Biochemist: The target is a HEAT repeat domain-containing protein from a Lachnospiraceae bacterium, with this sequence: MNLSKDLFLRYFSNKITQNELYVSIGVNDIEFEHFLLTELIHAYKQEDAEMIEYLIFTIFLAEEKLNIASFLDILNKLILCRWHKKHEDIALLLQKIRISESVEYLYKAVFLKPAYLEWDDNYAFEKKCIHAIAKCGNQEAVDKLKLLATNKNKIIRLCAEQQLQKVQNSIYL

The starting minibinder is: MTPLEAVRRAKEHADSGNPEYDELMDILEEMLETGEASKDEISDVRLEIFHVIMEGPLSSEVKLHFIEVIKAARQ

The two are predicted to dock like this:
């Protein structure tokens, strides 16, 4: 299926409606999620950073029409790719999904250090990864937070300690 | 939430650190407040803001607030 980046720009600016987007790409409400997943996989294989920008923005924009857990596997792969600039946004999506399979990917992502984020002395991406690990709330998440709570970097260490406390205070049921 | 309320909330909760983004959000707010701009003119400003988001090192929080601005404008 040929997908025009201009079509996304018209969708983002509200020049076309959701139904007009559907007509243009040849899908309905039921098929839309699978269409987005297919396009994400294609953009991943092509290392198409610009298309990743558009597709992630679309997921946030149309979130109420999507079961975002369907994107779990491709988002886990994308968060470790250095060729795009959507790492923080993907960490937020994985935080919303809250499925424990992401814990190992999010943990690795804390150490990824994408070049476009090297100047960020506030470590916003790493903090989002730590928050997403904590939201999974399982034993693997607790173990990873304990490891991160011993990190040399003070900002990462304090974030992990705070999140570990939240997870441990919420575990009982 | 109305489109105008969404823009005001986005401006209140985000110190973007990006003057171009801030100026465009001010323009968008005024267009919505006065009601004098056409739908096409408003859409063009939203598109310009999207391009700034694509190019700038804006926080995810700023981007999410802008997504709420677009959502509010849809209905």
């Amino acid at each position: 299926m040929n997908l025009s980046k201009d079509l996304f720009l018209r969708y983002f600016s509200n020049k076309i409606t959701q139904n007009e987007l559907y007509v243009s790409i040849g899908v309905n409400d039921i098929e839309f999620e699978h269409f987005l997943l297919t396009e994400l996989i294609h953009a991943y294989k092509q290392e198409d950073a610009e298309m990743i920008e558009y597709l992630i923005f679309t997921i946030f924009l149309a979130e109420e029409k999507l079961n975002i857990a369907s994107f779990l596997d491709i988002l886990n792969k994308l968060i470790l790719c250095r060729w795009h600039k959507k790492h923080e946004d993907i960490a937020l999506l994985l935080q919303k999904i809250r499925i424990s399979e992401s814990v190992e990917y999010l943990y690795k992502a804390v150490f990824l250090k994408p070049a476009y984020l090297e100047w960020d002395d506030n470590y916003a991406f790493e903090k989002k990864c730590i928050h997403a690990i904590a939201k999974c709330g399982n034993q693997e998440a607790v173990d990873k937070l304990k490891l991160l709570a011993t990190n040399k970097n003070k900002i990462i260490r304090l974030c992990a300690e705070q999140q570990l406390q939240k997870v441990q205070n919420s575990i009982y049921l | 939430m109305t489109p105008l309320e969404a823009v005001r909330r986005a401006k209140e909760h985000a110190d973007s650190g990006n003057p171009e983004y801030d100026e465009l959000m001010d323009i968008l707010e005024e267009m919505l407040e006065t009601g004098e701009a056409s739908k096409d003119e408003i859409s063009d400003v939203r598109l310009e803001i999207f391009h700034v988001i694509m190019e700038g090192p804006l926080s995810s929080e700023v981007k999410l607030h802008f997504i709420e601005v677009i959502k509010a404008a849809r209905q």

Structural biologist: All structures and outcomes here are computer predictions, not measurements of binding.

Biochemist: What does P57->V + R74->F do to the binder?

Structural biologist: Predicted binding is improved. Valine keeps the loop's contact with target W119. On helix 4, phenylalanine gives up arginine's hydrogen bonds to target Y11 and N14, but still lies against both and reaches T17. Binder F66 also gains contact with target F57. Neither mutation can be credited alone, and both enter the parent sequence, on which the next mutant is built.

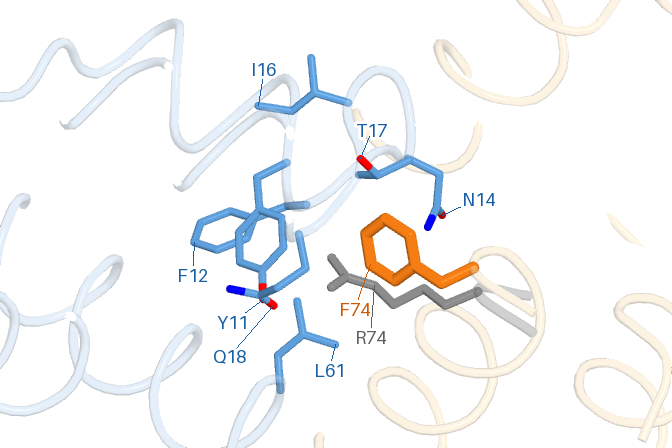
R74->F near target Y11, N14, T17 and L61, with the old side chain gray, the new one orange and target residues blue. These views use one predicted model apiece and draw its polar contacts as dashes; the text goes by what most predictions agree on, which may be fewer bonds.

Biochemist: What about F50->W + V57->A?

Structural biologist: That scores below the parent sequence. Tryptophan occupies phenylalanine's place on helix 3, against the hydrophobic patch of target L9, F12, Y54 and F57, while alanine loses target W119. The bulkier ring, the shorter loop side chain or both could be responsible.

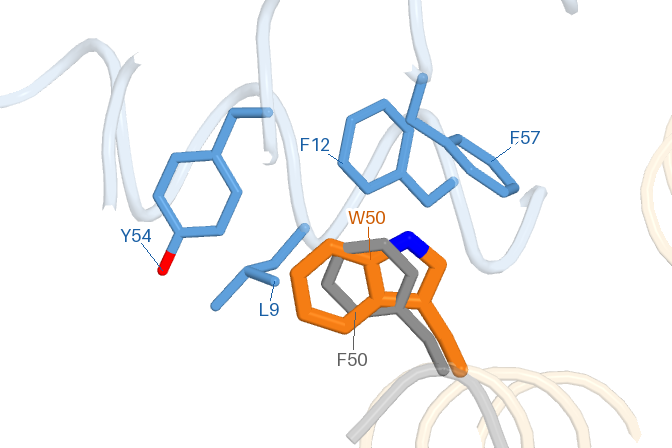
F50->W among target L9, F12, Y54 and F57.

Biochemist: And F50->N + E61->R?

Structural biologist: It comes out far behind in the prediction, with no reliable placement of the binder. Small, polar asparagine is probably a poor substitute for a ring in that hydrophobic patch. The other mutation reverses a charge on helix 4 near target K128, which could add repulsion.

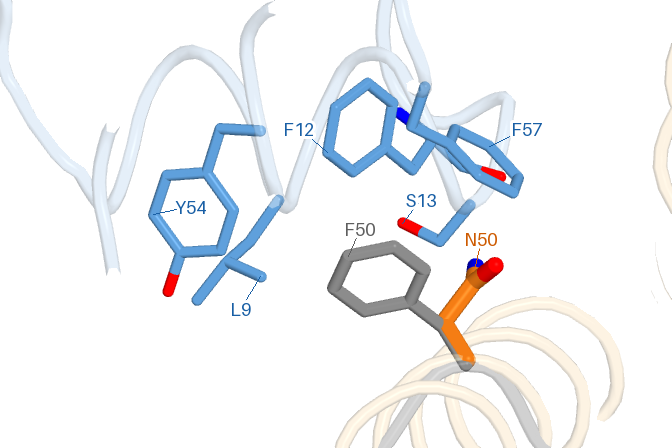
F50->N overlaid on the parent's pose, beside target L9, F12, Y54 and F57.

Biochemist: How does S43->R + L47->E + I67->L fare?

Structural biologist: The modelled interface deteriorates sharply, and the binder sits differently. Arginine loses serine's hydrogen bond to the backbone of target S13. Position 47 leaves target L9, its glutamate now touching F57 and pairing with K86, but close to the like-charged E53. Isoleucine 67 meets target F57, F60 and L61, whereas leucine retains only L61. With the whole pose shifted, the causes are hard to separate.

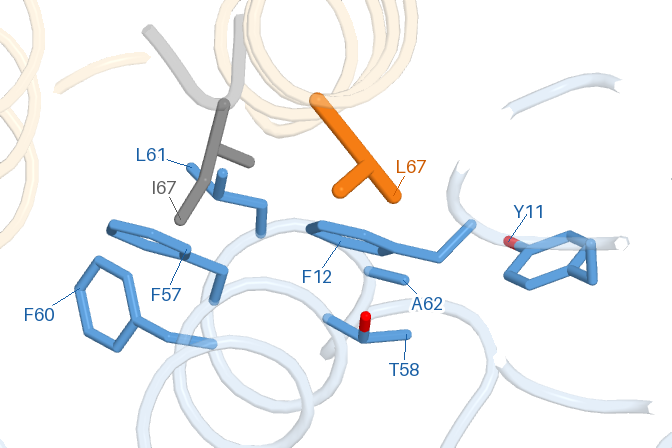
I67->L near target F57, F60 and L61.

Biochemist: What happens with M54->E + F74->N?

Structural biologist: Predicted binding is greatly reduced, and the binder's position becomes uncertain. Methionine 54, on helix 3, rests against target E53 and Y54, so glutamate there would plausibly be repelled. Asparagine also removes the ring lying along target Y11 and L61.

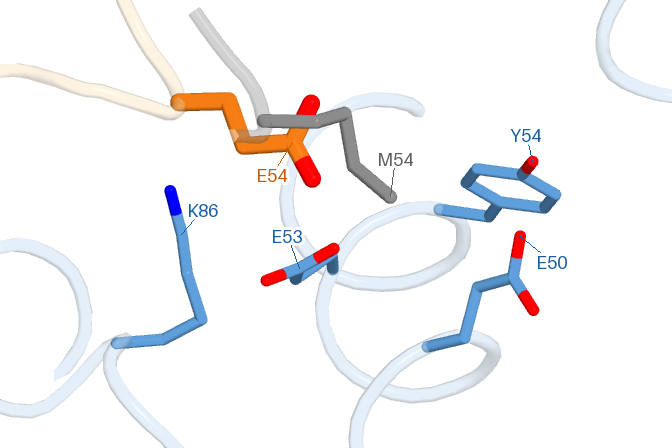
M54->E with target E50, E53, Y54 and K86.

Biochemist: And R46->F by itself?

Structural biologist: This mutant is predicted to bind more tightly. Arginine, on helix 3, touches target S13, and phenylalanine extends that contact to N14. A flat, neutral ring may cover this uncharged polar edge better than a flexible, charged chain. Elsewhere, binder S60 gains a hydrogen bond to the backbone of target D89. F46 joins the parent sequence.

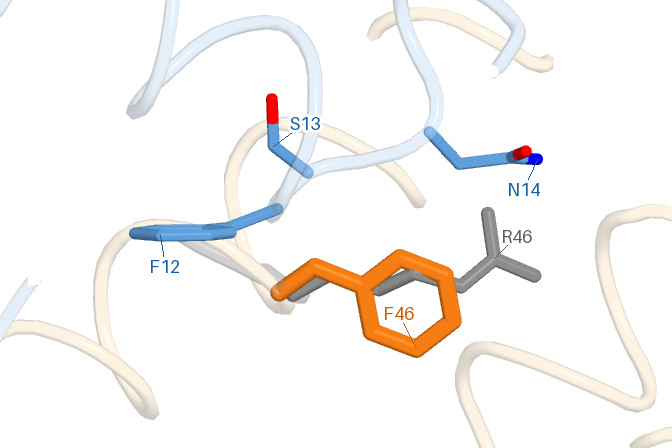
R46->F beside target F12, S13 and N14.

Biochemist: What does L64->M do?

Structural biologist: Predicted binding is essentially unchanged. Methionine keeps leucine's contact from helix 4 to target F60 and adds L92. Either hydrophobic chain seems adequate, and the parent sequence retains leucine.

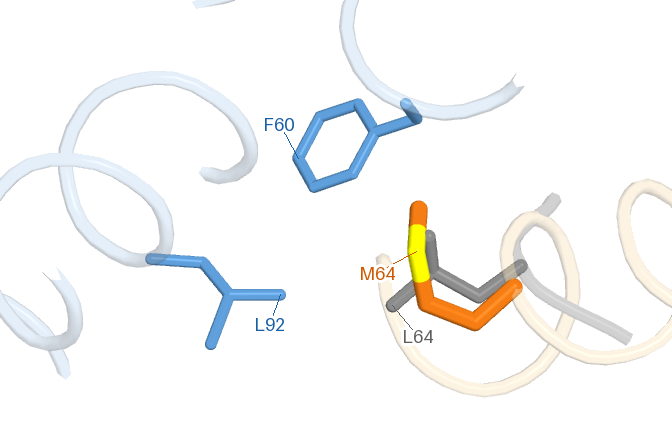
L64->M next to target F60 and L92.

Biochemist: How about S43->D + F66->R + F74->R?

Structural biologist: It scores far below the parent sequence, without a dependable binding arrangement. Aspartate replaces the hydroxyl that bonds to the backbone of target S13. Arginines replace the ring at 66, against target F57, and the ring at 74, against target Y11, N14 and T17. Losing that hydrogen bond and putting charge on a hydrophobic surface are plausible costs, though neither is isolated.

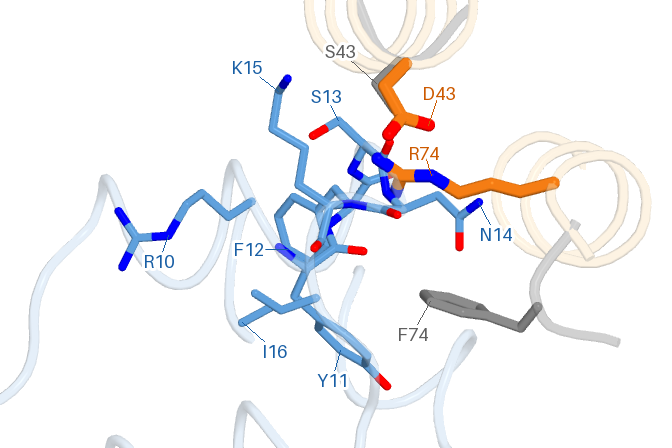
F74->R and S43->D overlaid on the parent's pose, near target Y11, S13, N14 and K15.

Biochemist: And K71->L?

Structural biologist: It is predicted to bind much more weakly. Both side chains reach from helix 4 to target L61. Elsewhere, binder S60 loses its bond to the backbone of target D89, and binder F74 loses target T17. These modest changes don't explain so large a drop.

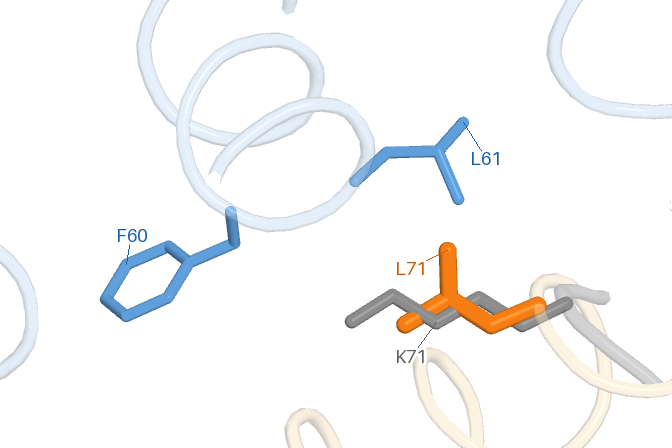
K71->L beside target F60 and L61.

Biochemist: What comes of S43->G + A73->M?

Structural biologist: The modelled interface deteriorates. Glycine loses the hydrogen bond to target S13 and only grazes S13 and K15; it may also loosen helix 3, where binder H51 loses target L9. Methionine, on helix 4, makes fuller contact with target N14 than alanine does, but the pair is not kept.

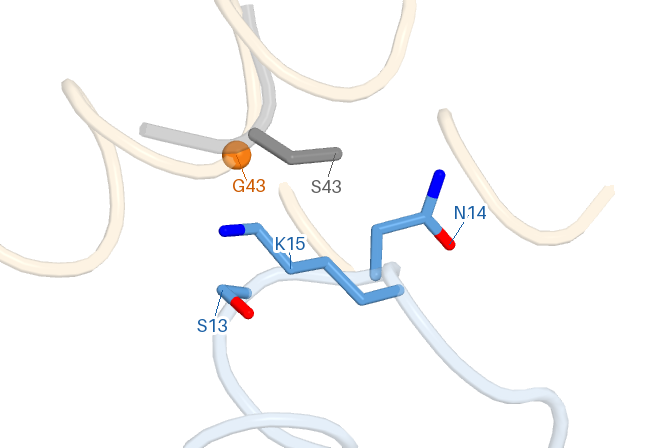
S43->G near target S13, N14 and K15.

Biochemist: Where does F46->M + S60->N land?

Structural biologist: Behind the parent sequence in the prediction. Methionine preserves the contacts with target S13 and N14. Serine 60, early in helix 4, hydrogen-bonds to target E88 and D89, while asparagine bonds only to D89 and leans against E88 and K128. Serine may fit this acidic spot better, although losing the ring at 46 could also matter.

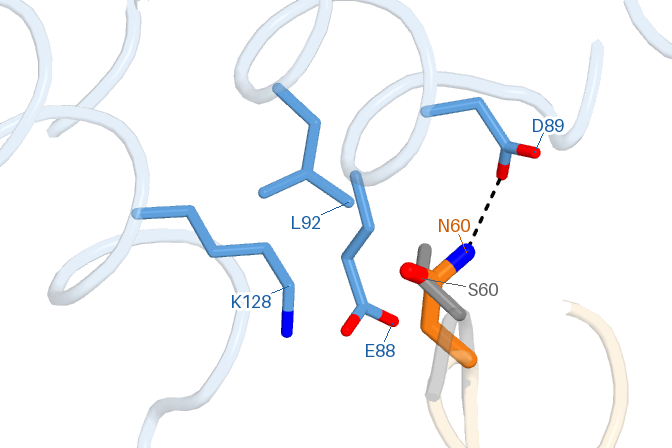
S60->N among target E88, D89, L92 and K128.

Biochemist: What about K63->Y?

Structural biologist: Predicted binding is reduced. Lysine, on helix 4, forms a salt bridge with target D89 but sits near the positive K86. Tyrosine hydrogen-bonds to both and touches target F57. That looks attractive, so the contacts alone don't explain the result; perhaps the rigid ring fits too awkwardly to repay the lost salt bridge.

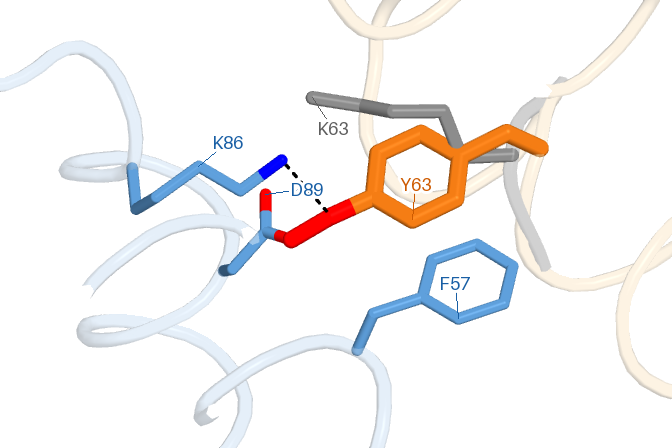
K63->Y with target F57, K86 and D89.

Biochemist: And D44->Q + K71->I?

Structural biologist: That falls far behind in the prediction, leaving no trustworthy pose. In the parent sequence, D44 on helix 3 only brushes target K15, and K71 lies against target L61. The result echoes K71->L, suggesting that hydrophobic replacements suit 71 poorly, though glutamine may contribute.

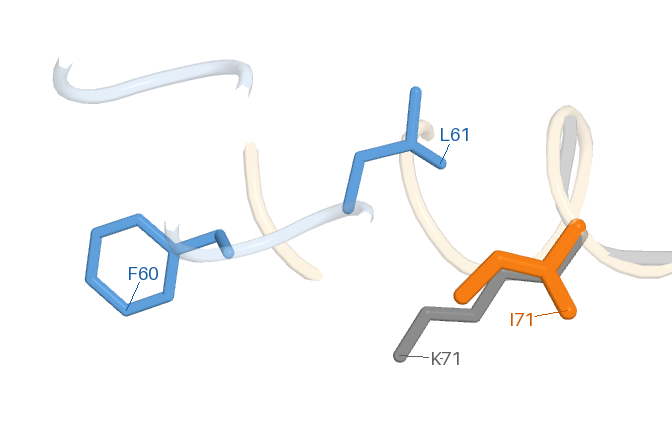
K71->I overlaid on the parent's pose, beside target F60 and L61.

Biochemist: How does M54->V + K63->M compare?

Structural biologist: The modelled interface improves. Valine keeps contact with target E53 but lets go of Y54. Methionine 63 trades the salt bridge for packing against target F57, F60 and D89, and removes the positive charge near K86. Its flexible, nonpolar chain may settle against those rings more easily than tyrosine, though valine's share is unknown. Binder V57 also gains target K85. Both mutations enter the parent sequence.

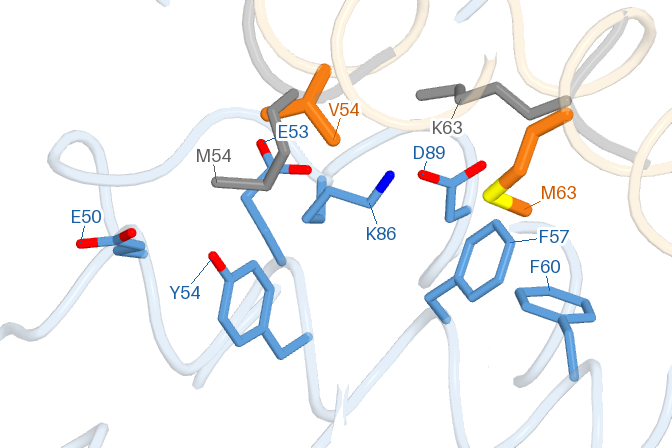
K63->M and M54->V near target E53, Y54, F57, F60, K86 and D89.

Biochemist: What does I27->Q + A73->S give?

Structural biologist: It scores about level with the parent sequence, which stays as it is. Position 27, on helix 2, has no lasting target contact with either residue. Position 73 goes from grazing target N14 to bonding with it through the binder's backbone, while binder F74 loses target T17.

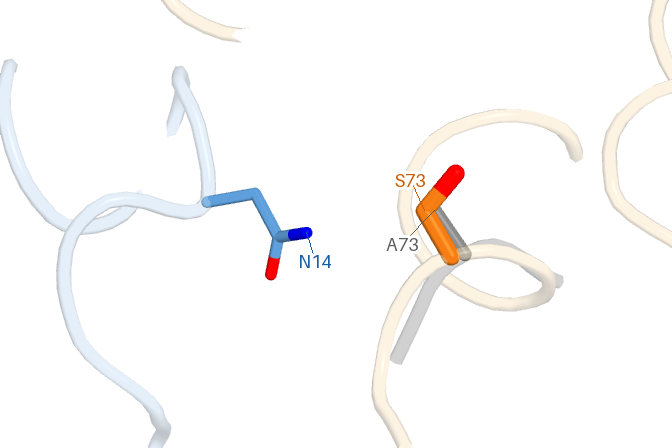
A73->S beside target N14.

Biochemist: And H13->E + D15->P + F74->R?

Structural biologist: This comes out ahead in the prediction, and all three are carried forward. Arginine gives up the ring's contacts with target I16 and T17 but restores hydrogen bonds to N14 and the backbone of Y11. The backbone of binder I70 also bonds to target N14. Positions 13, in helix 1, and 15, in a loop, make no steady target contact before or after, so any effect is probably indirect. Since both swaps at 74 occur in improved mutants alongside other mutations, neither residue is shown to be superior.

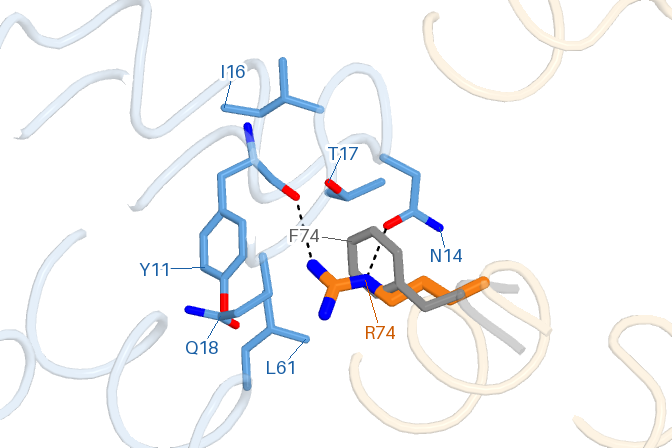
F74->R near target Y11, N14, I16, T17 and L61.

Biochemist: What happens with L47->S + F50->K?

Structural biologist: Predicted binding is sharply reduced. Serine loses leucine's contact with target L9 and only skims S13. Lysine still touches target F12 and F57 and gains a salt bridge with E53, but abandons L9 and Y54. Binder H51, V57 and F66 lose contacts too. The new charge pair apparently cannot replace the hydrophobic packing.

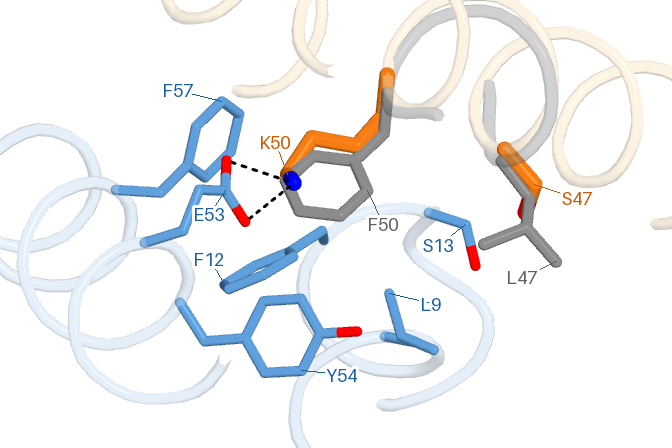
F50->K and L47->S among target L9, F12, S13, E53, Y54 and F57.

Biochemist: Which design is best overall?

Structural biologist: The one carrying H13->E + D15->P + R46->F + M54->V + P57->V + K63->M, with the original arginine back at 74. It scores far above the start and has a confidently modelled interface. Its sequence is: MTPLEAVRRAKEEAPSGNPEYDELMDILEEMLETGEASKDEISDVFLEIFHVIVEGVLSSEVMLHFIEVIKAARQ

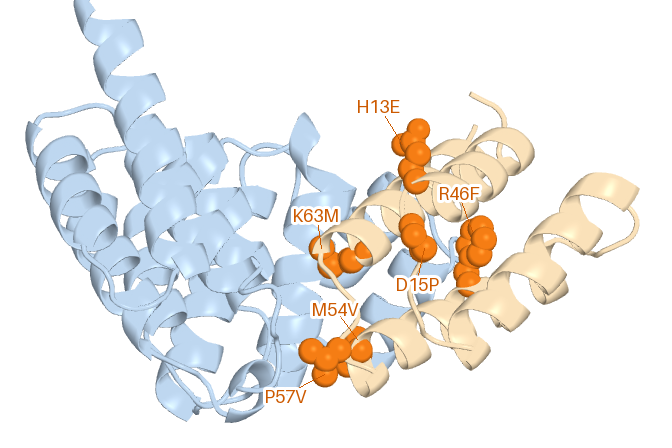
The whole final complex, with the target pale blue, the binder pale orange and side chains that differ from the start as orange spheres.

Biochemist: So what does this target want from a binder?

Structural biologist: The predictions favor a hydrophobic center presented by helices 3 and 4. Binder F50 covers target L9, F12, Y54 and F57, with binder L47 and H51 also meeting L9. Binder M63, L64, F66, I67 and I70 spread over target F57, F60 and L61, and methionine serves about equally at 64. Phenylalanine at 46 is the only gain isolated by a single mutation; the valines at 54 and 57 and methionine at 63 each arrive with another change.

Around that center, they favor polar partners: serines at 43 and 60 for target S13 and D89, acidic residues at 40 and 44 for target K15, and glutamate at 61 for target K128. Lysine is preferred at 71, where its salt bridge to target E64 in the final model offers a possible reason. Position 74 accommodates arginine or phenylalanine.

They disfavor leucine at 71 and tyrosine at 63. Less certainly, because the evidence comes from combined mutations, they argue against replacing either serine, putting isoleucine at 71 or an acid at 54, and introducing polar or charged side chains at 47, 50 or 66.